A minibinder against an Rrf2 family transcriptional regulator

The starting design is a helical minibinder of 66 residues, modelled with its second and third helices against an Rrf2 family transcriptional regulator from Eubacteriales. All structures and binding effects described here are computed, and would need testing in the laboratory.

Target sequence: MLITRECDYAVRILRALSGGETVSVQDICRREDITAPIAYKLARKLEKSGYIRSHRGSNGGYSLKKDLREITLYDVCRAVDRELFLTECTVRGHRCSQNTGASPCMVHKEFCRLQEIITRELKNRSLMEILEG

Starting design: SRERRRRRRRLRRLIRILRRLVRQRQLNDNQRLMAQTAFQMAAEADDEEIEDAIEFLEDAIEDILN

Predicted structure:
Amino acid sequence: MLITRECDYAVRILRALSGGETVSVQDICRREDITAPIAYKLARKLEKSGYIRSHRGSNGGYSLKKDLREITLYDVCRAVDRELFLTECTVRGHRCSQNTGASPCMVHKEFCRLQEIITRELKNRSLMEILEG
Amino acid sequence: SRERRRRRRRLRRLIRILRRLVRQRQLNDNQRLMAQTAFQMAAEADDEEIEDAIEFLEDAIEDILN
């Protein structure tokens, strides 16, 4: 699975909130160089996943709901993308004439192996560990 | 289709409501940005994005009224 632009932007939003305070959408956009439509779109996905909380009023915005020590890159990617896959061949339900029960595709098998390795690595470190270096 | 036309009518209604609120209310900076963003999203939404635009418009209106 490849890190998408939306996953990158979602990580940036969480980085902007890492100090634990409520941060306005305007400040998130300014600090992380994200347009308002993108910031709102991704913040809604992160909120629906339970990672951030919205606040109303002139001092409102978003704040962390879940500890960054409990969030991985895999979690963020899952929050903003429907499917995580290395290549189209590894998408669940993909049909290929070269990959049958009686005649398995060895290229497909290798890509599935690599996808499992990458997925495991995405789950291996928390965002807190990544941000602290 | 009938469902697509229903969603477009709802979108247009929500746009009218938000425009009226922007004219009639003193909006804080957050509400102003959210309203501007909602109008942009509504103007740019295709058939696949229209439900997201509707939800965002509803949220923007609710924020102003509460």

On the binder's second helix, Leu33, Met34 and Thr37 gather around the target's Tyr40, as does Phe56 from the third. Binder Asn28 and Asn30 meet the target loop at Gly57 and Ser58, while acidic residues along the third helix face target Arg44 and Arg56. Each mutant is made from the working design, the best so far, and compared with it. Mutations always refer to binder residues.

Changing Asn28 to Ala, Asn30 to Gln and Asp59 to Trp gives a mutant predicted to bind far more loosely than the working design. Ala28 only grazes target Ser58, and the longer Gln30 hydrogen bonds to the backbone of target Gly60 in place of Gly57 and Ser58. Trp59 trades a salt bridge with target Arg44 for packing on Tyr40, and binder Leu33 loses touch with target Val25. Any of these could contribute.

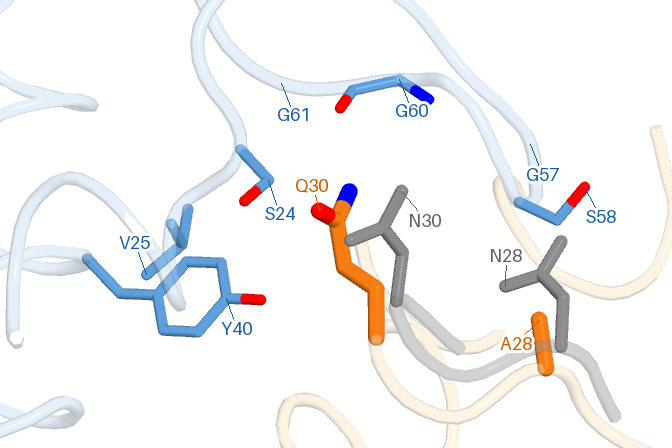
Asn30 to Gln and Asn28 to Ala near target Gly57, Ser58 and Gly60, with old side chains gray, new ones orange and target residues blue. Dashes in these pictures mark polar contacts in a single prediction; some don't hold up in repeat predictions, and the text doesn't count them.

For the mutant with Leu33 to Ser, Phe56 to Asp and Glu62 to Asp, predicted affinity declines sharply. No reliable binding pose emerges, so the new contacts are unknown. Leu33 normally sits among target Val25, Gln26, Ala36 and Tyr40, and Phe56 also leans on Tyr40. Making both small and polar plausibly strips away hydrophobic cover.

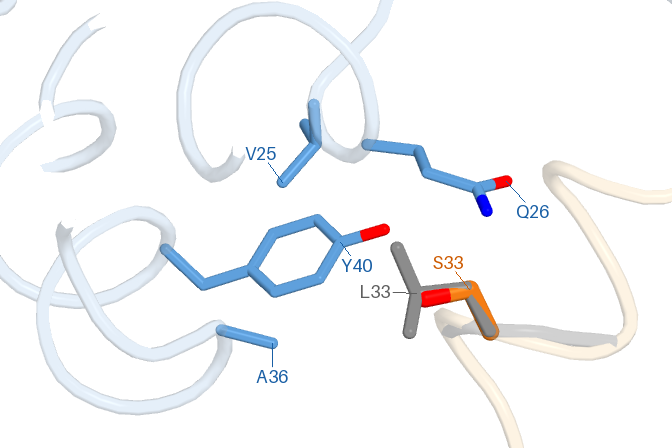
Leu33 to Ser, laid onto the earlier design's pose, with target Val25, Gln26, Ala36 and Tyr40.

The mutant carrying Met34 to Ala, Phe56 to Tyr and Glu62 to Leu is expected to bind much less strongly. Its placement on the target is uncertain. Two side chains that lie against target Tyr40 are altered, one shortened and one given a hydroxyl, and Leu62 cannot keep the salt bridge to target Arg56.

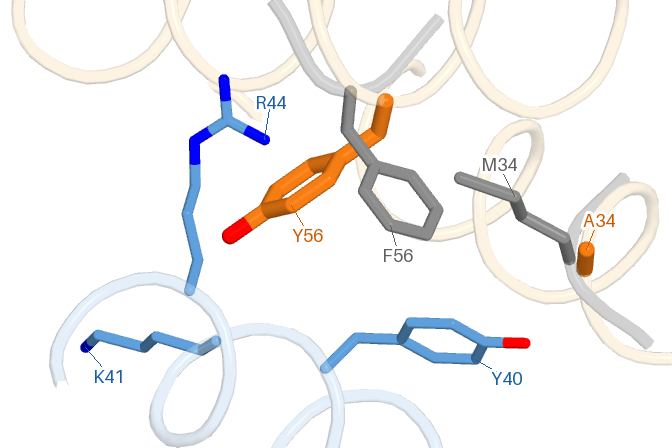
Phe56 to Tyr and Met34 to Ala, with target Tyr40, Lys41 and Arg44.

Combining Met34 to Pro, Glu62 to Asp and Asp63 to Tyr is predicted to reduce affinity greatly. This mutant also lacks a dependable pose. Proline has no backbone amide hydrogen and may distort the second helix where it meets target Tyr40, while Tyr63 replaces an acid beside target Arg56 with a bulky ring.

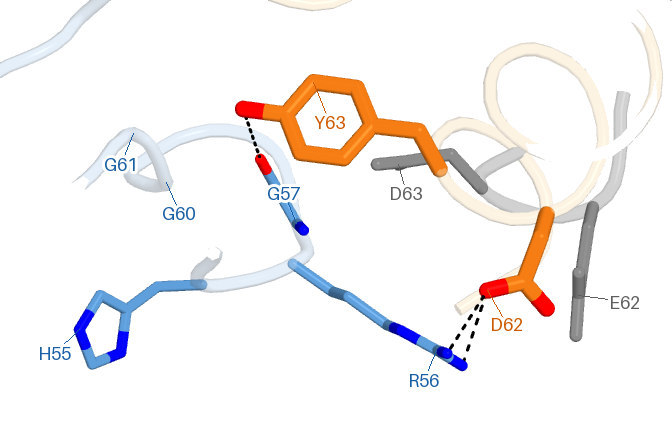
Asp63 to Tyr and Glu62 to Asp, with target His55, Arg56 and Gly57.

With Leu33 to Ile, Gln40 to Leu and Asn66 to Gln, modelled binding is far looser. The complex cannot be placed with confidence. In the working design, Gln40 and Asn66 only brush target Pro37 and Arg56 respectively. That makes the well-packed Leu33 the natural suspect, though this mutant cannot separate the effects.

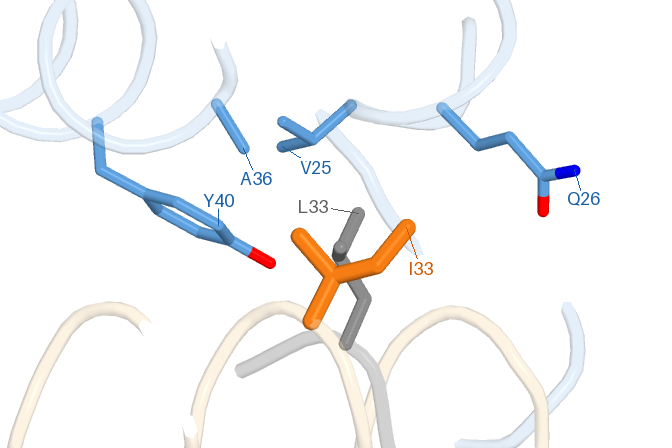
Leu33 to Ile, with target Val25, Gln26, Ala36 and Tyr40.

For Asn30 to Asp, Glu55 to Gln and Phe56 to Ile together, computed affinity declines. Asp30 stays near the target loop but loses the hydrogen bonding to the Gly57 and Ser58 backbone. Gln55 hydrogen bonds to and rests against target Arg44 where there was a salt bridge, and Ile56 still meets target Tyr40. A new salt bridge from binder Asp52 to target Lys41 apparently does not compensate.

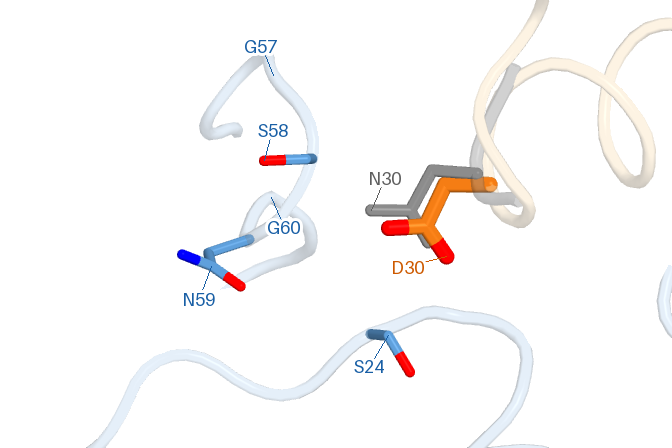
Asn30 to Asp, with target Ser24 and the loop from Gly57 to Gly60.

The mutant with Met41 to Phe, Ile50 to Val and Glu62 to Asp is predicted to bind more strongly. Met41, on the second helix, has no lasting contact with the target, whereas the Phe41 ring lies against target Pro37 and Tyr40. Position 50 stays off the interface, and the shorter Asp62 keeps the salt bridge to target Arg56 while giving up its packing there. The added aromatic contact is the likeliest explanation, although it is not tested alone. All three mutations pass into the working design.

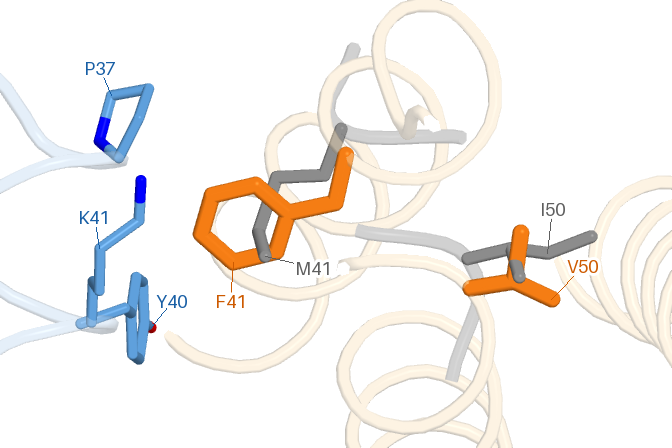
Met41 to Phe and Ile50 to Val, with target Pro37, Tyr40 and Lys41.

Met34 to Phe, Gln40 to Tyr and Phe41 to Met, compared with the working design, are predicted to reduce affinity greatly. Phe34 still touches target Tyr40 and the new tyrosine settles against target Pro37, but Met41 again makes no steady contact. This fits a useful role for Phe41, though either new ring could also be a poor fit.

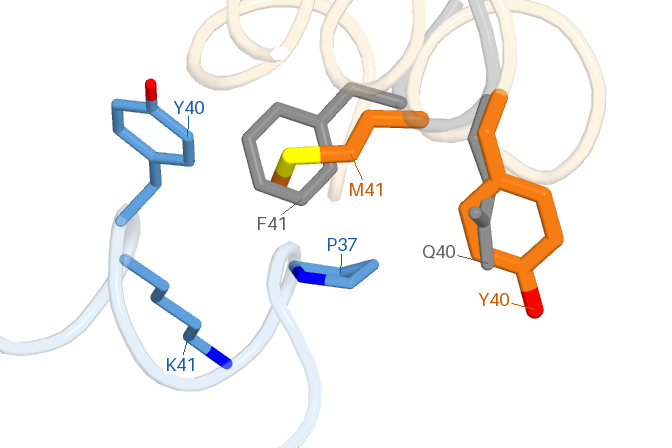
Phe41 to Met and Gln40 to Tyr, with target Pro37, Tyr40 and Lys41.

Phe56 to Leu on its own makes predicted binding looser. In the working design, this ring lies against both Tyr40 and Arg44 of the target, while leucine reaches only Tyr40. The neighbors shift too: binder Thr37 and Glu55 gain packing, but Phe41 comes off target Pro37 and Tyr40, and Leu33 off target Ala36. The phenyl ring seems to help seat the whole hydrophobic cluster.

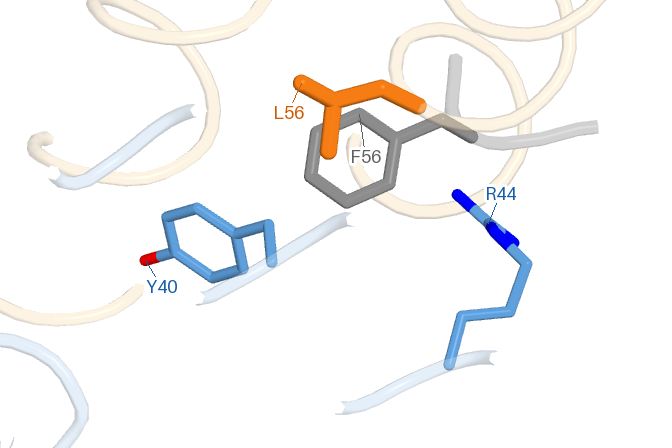
Phe56 to Leu, with target Tyr40 and Arg44.

For the Gln40 to Lys mutant, predicted affinity falls steeply. The glutamine on the second helix only skims target Pro37, and lysine packs against it more fully, so the contacts do not explain the loss. Closer contact evidently need not mean a better design.

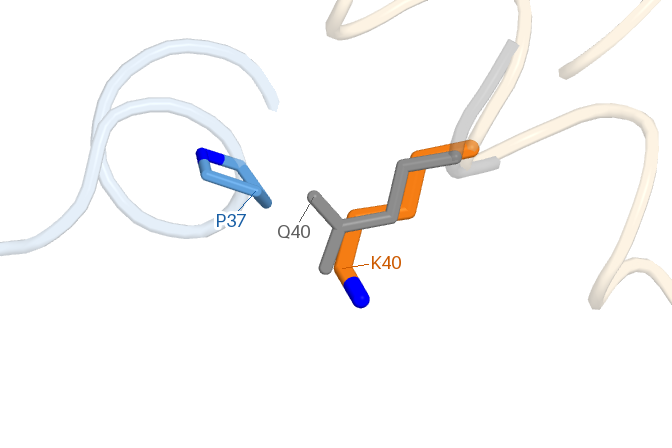
Gln40 to Lys, with target Pro37.

The mutant combining Glu55 to Gln, Asp59 to Glu and Asp62 to Pro is expected to bind far less strongly. No trustworthy pose is found. The original acids form salt bridges along the third helix: Glu55 with target Arg44 and Lys48, Asp59 with Arg44, and Asp62 with Arg56. Removing two charges, lengthening the remaining acid and putting proline in the helix could each disturb that pairing.

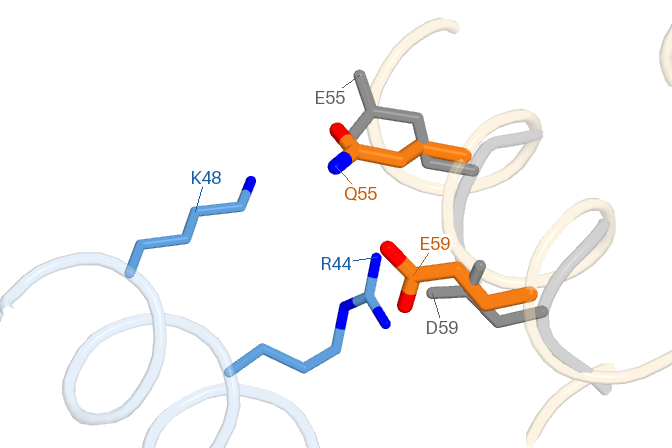
Glu55 to Gln and Asp59 to Glu, laid onto the earlier design's pose, with target Arg44 and Lys48.

Leu33 to Ile, this time alone, is predicted to reduce affinity greatly. The mutant has no well-defined position on the target. Isoleucine matches leucine in size and hydrophobicity but branches closer to the backbone, which suggests that the niche among target Val25, Gln26, Ala36 and Tyr40 needs leucine's particular shape and reach.

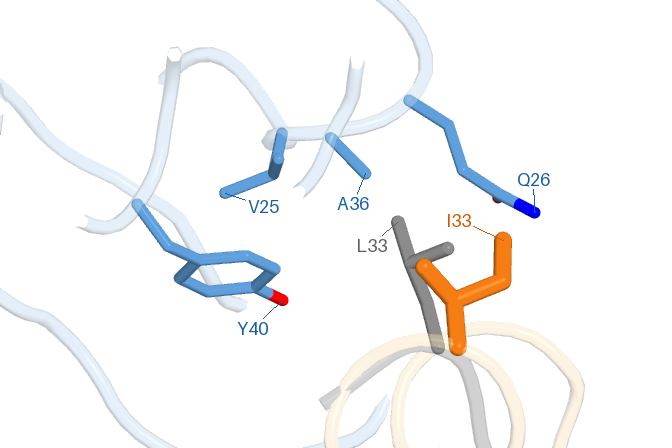
Leu33 to Ile as a single mutation, with target Val25, Gln26, Ala36 and Tyr40.

Asn30 to Gly leaves modelled binding much looser. The pose becomes uncertain, and glycine has no side chain to hydrogen bond with the backbone of target Gly57 and Ser58. Since Gln30 and Asp30 also lose that interaction in earlier mutants, both the length and the amide group of asparagine appear to matter.

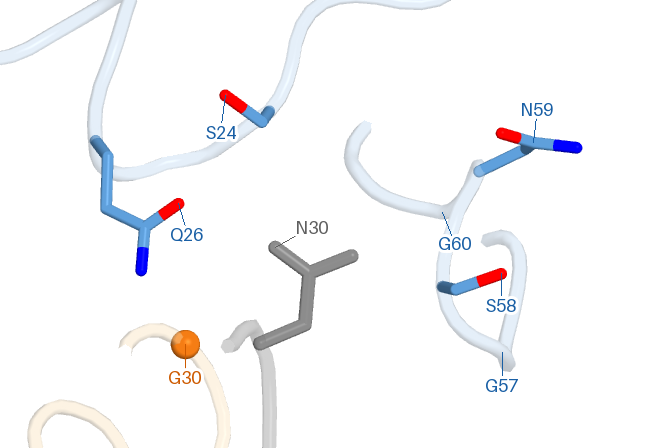
Asn30 to Gly, with target Ser24, Gln26 and the loop from Gly57 to Gly60.

For the Thr37 to Val mutant, predicted affinity improves. In the working design, this second-helix threonine rests on target Pro37 and Tyr40, and valine keeps those contacts while also reaching target Ala36. The two side chains have nearly the same shape, with a methyl replacing the hydroxyl, which probably suits this nonpolar patch better. Val37 joins the working design.

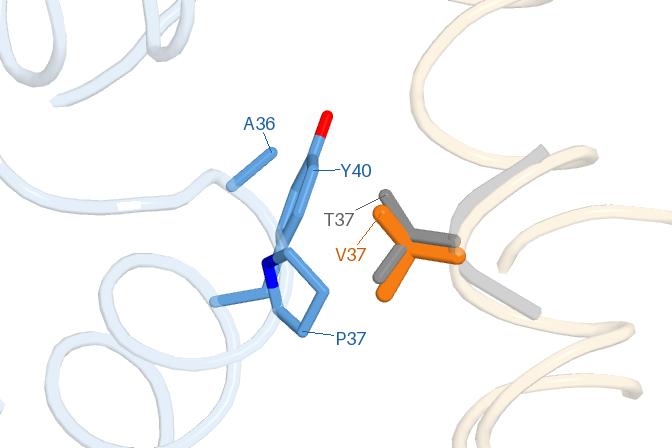
Thr37 to Val, with target Ala36, Pro37 and Tyr40.

The mutant with Met34 to Gln, Asp46 to Gly and Glu48 to Asp is predicted to bind much less strongly. Gln34 still lies against target Tyr40, but binder Phe41 loses its packing on target Tyr40 and Lys41. Loop position 46 has no steady contact either way, and Asp48 gives up a faint touch on target Arg82. Binder Glu55 gains a salt bridge to target Arg44, seemingly too little to offset the losses.

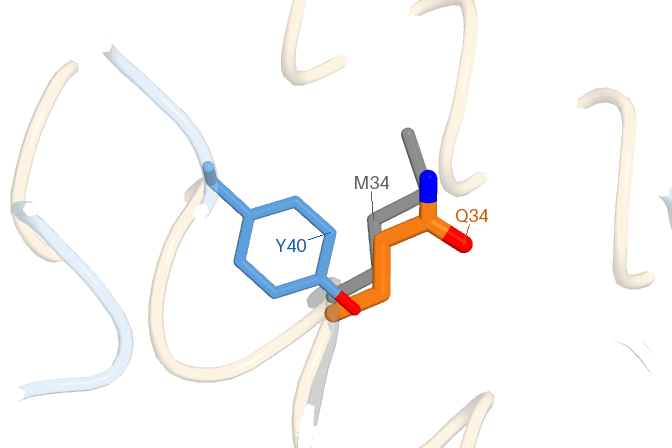
Met34 to Gln, with target Tyr40.

Met34 to Gln by itself is also predicted to reduce affinity greatly, so the other two mutations are not needed for a large loss. Again Gln34 touches target Tyr40, binder Phe41 slips off that ring, and binder Glu55 pairs with target Arg44. Methionine's flexible, nonpolar chain may fit this cluster in a way that a polar amide cannot, and the mutants containing Ala, Pro or Phe here also fare poorly.

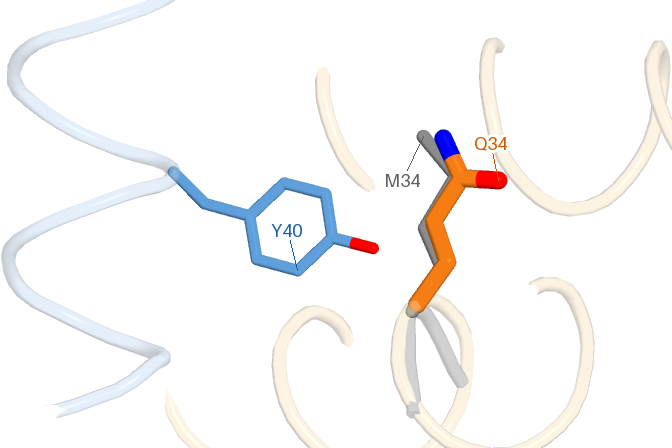
Met34 to Gln as a single mutation, with target Tyr40.

With Leu33 to Ala, Glu48 to Pro and Phe56 to Val, expected binding is far looser. There is no convincing pose to inspect. Ala33 and Val56 shrink side chains that flank target Tyr40, both at positions already sensitive to single mutations, and Pro48 replaces a marginal contact with target Arg82.

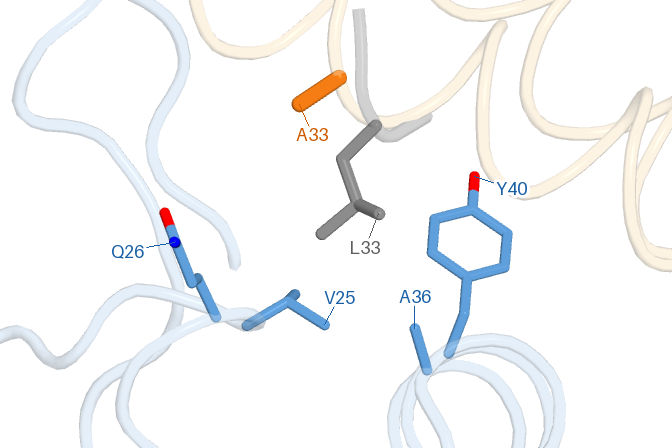
Leu33 to Ala, with target Val25, Gln26, Ala36 and Tyr40.

The best design overall carries Thr37 to Val, Met41 to Phe, Ile50 to Val and Glu62 to Asp. It has a confidently modelled interface and is predicted to bind more strongly than the starting design.

Final design: SRERRRRRRRLRRLIRILRRLVRQRQLNDNQRLMAQVAFQFAAEADDEEVEDAIEFLEDAIDDILN

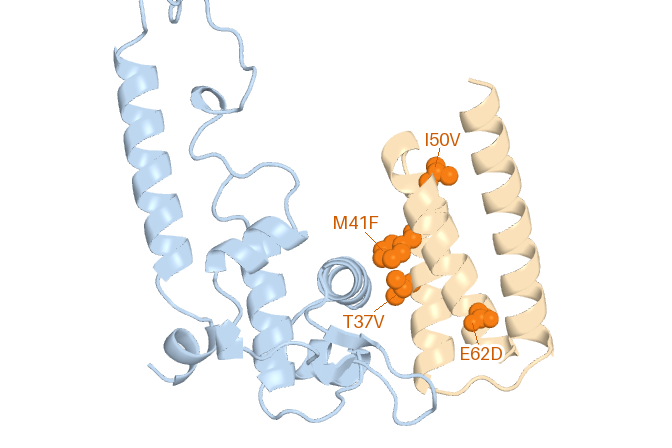
The final complex, with the target pale blue, the binder pale orange and side chains that differ from the start as orange spheres.

For this target, the predictions favor a closely fitted hydrophobic cluster around its Ala36, Pro37 and Tyr40. On the binder, that means leucine at 33, methionine at 34, valine at 37 and phenylalanine at 56, each supported by a single mutation. Phenylalanine at 41, which also reaches target Lys41 in the final design, is favored on the evidence of combined mutations.

Around that cluster, the predictions favor binder Asn30 for hydrogen bonding to the backbone of target Gly57 and Ser58. They also favor acids on the third helix, where binder Glu55, Asp59 and Asp62 end up paired with target Lys48, Arg44 and Arg56 respectively, though none of these acids is tested alone. Changes to avoid are polar or smaller side chains in the cluster, even the modest swap to isoleucine at 33, along with glycine at 30, lysine at 40 and probably proline within the contacting helices.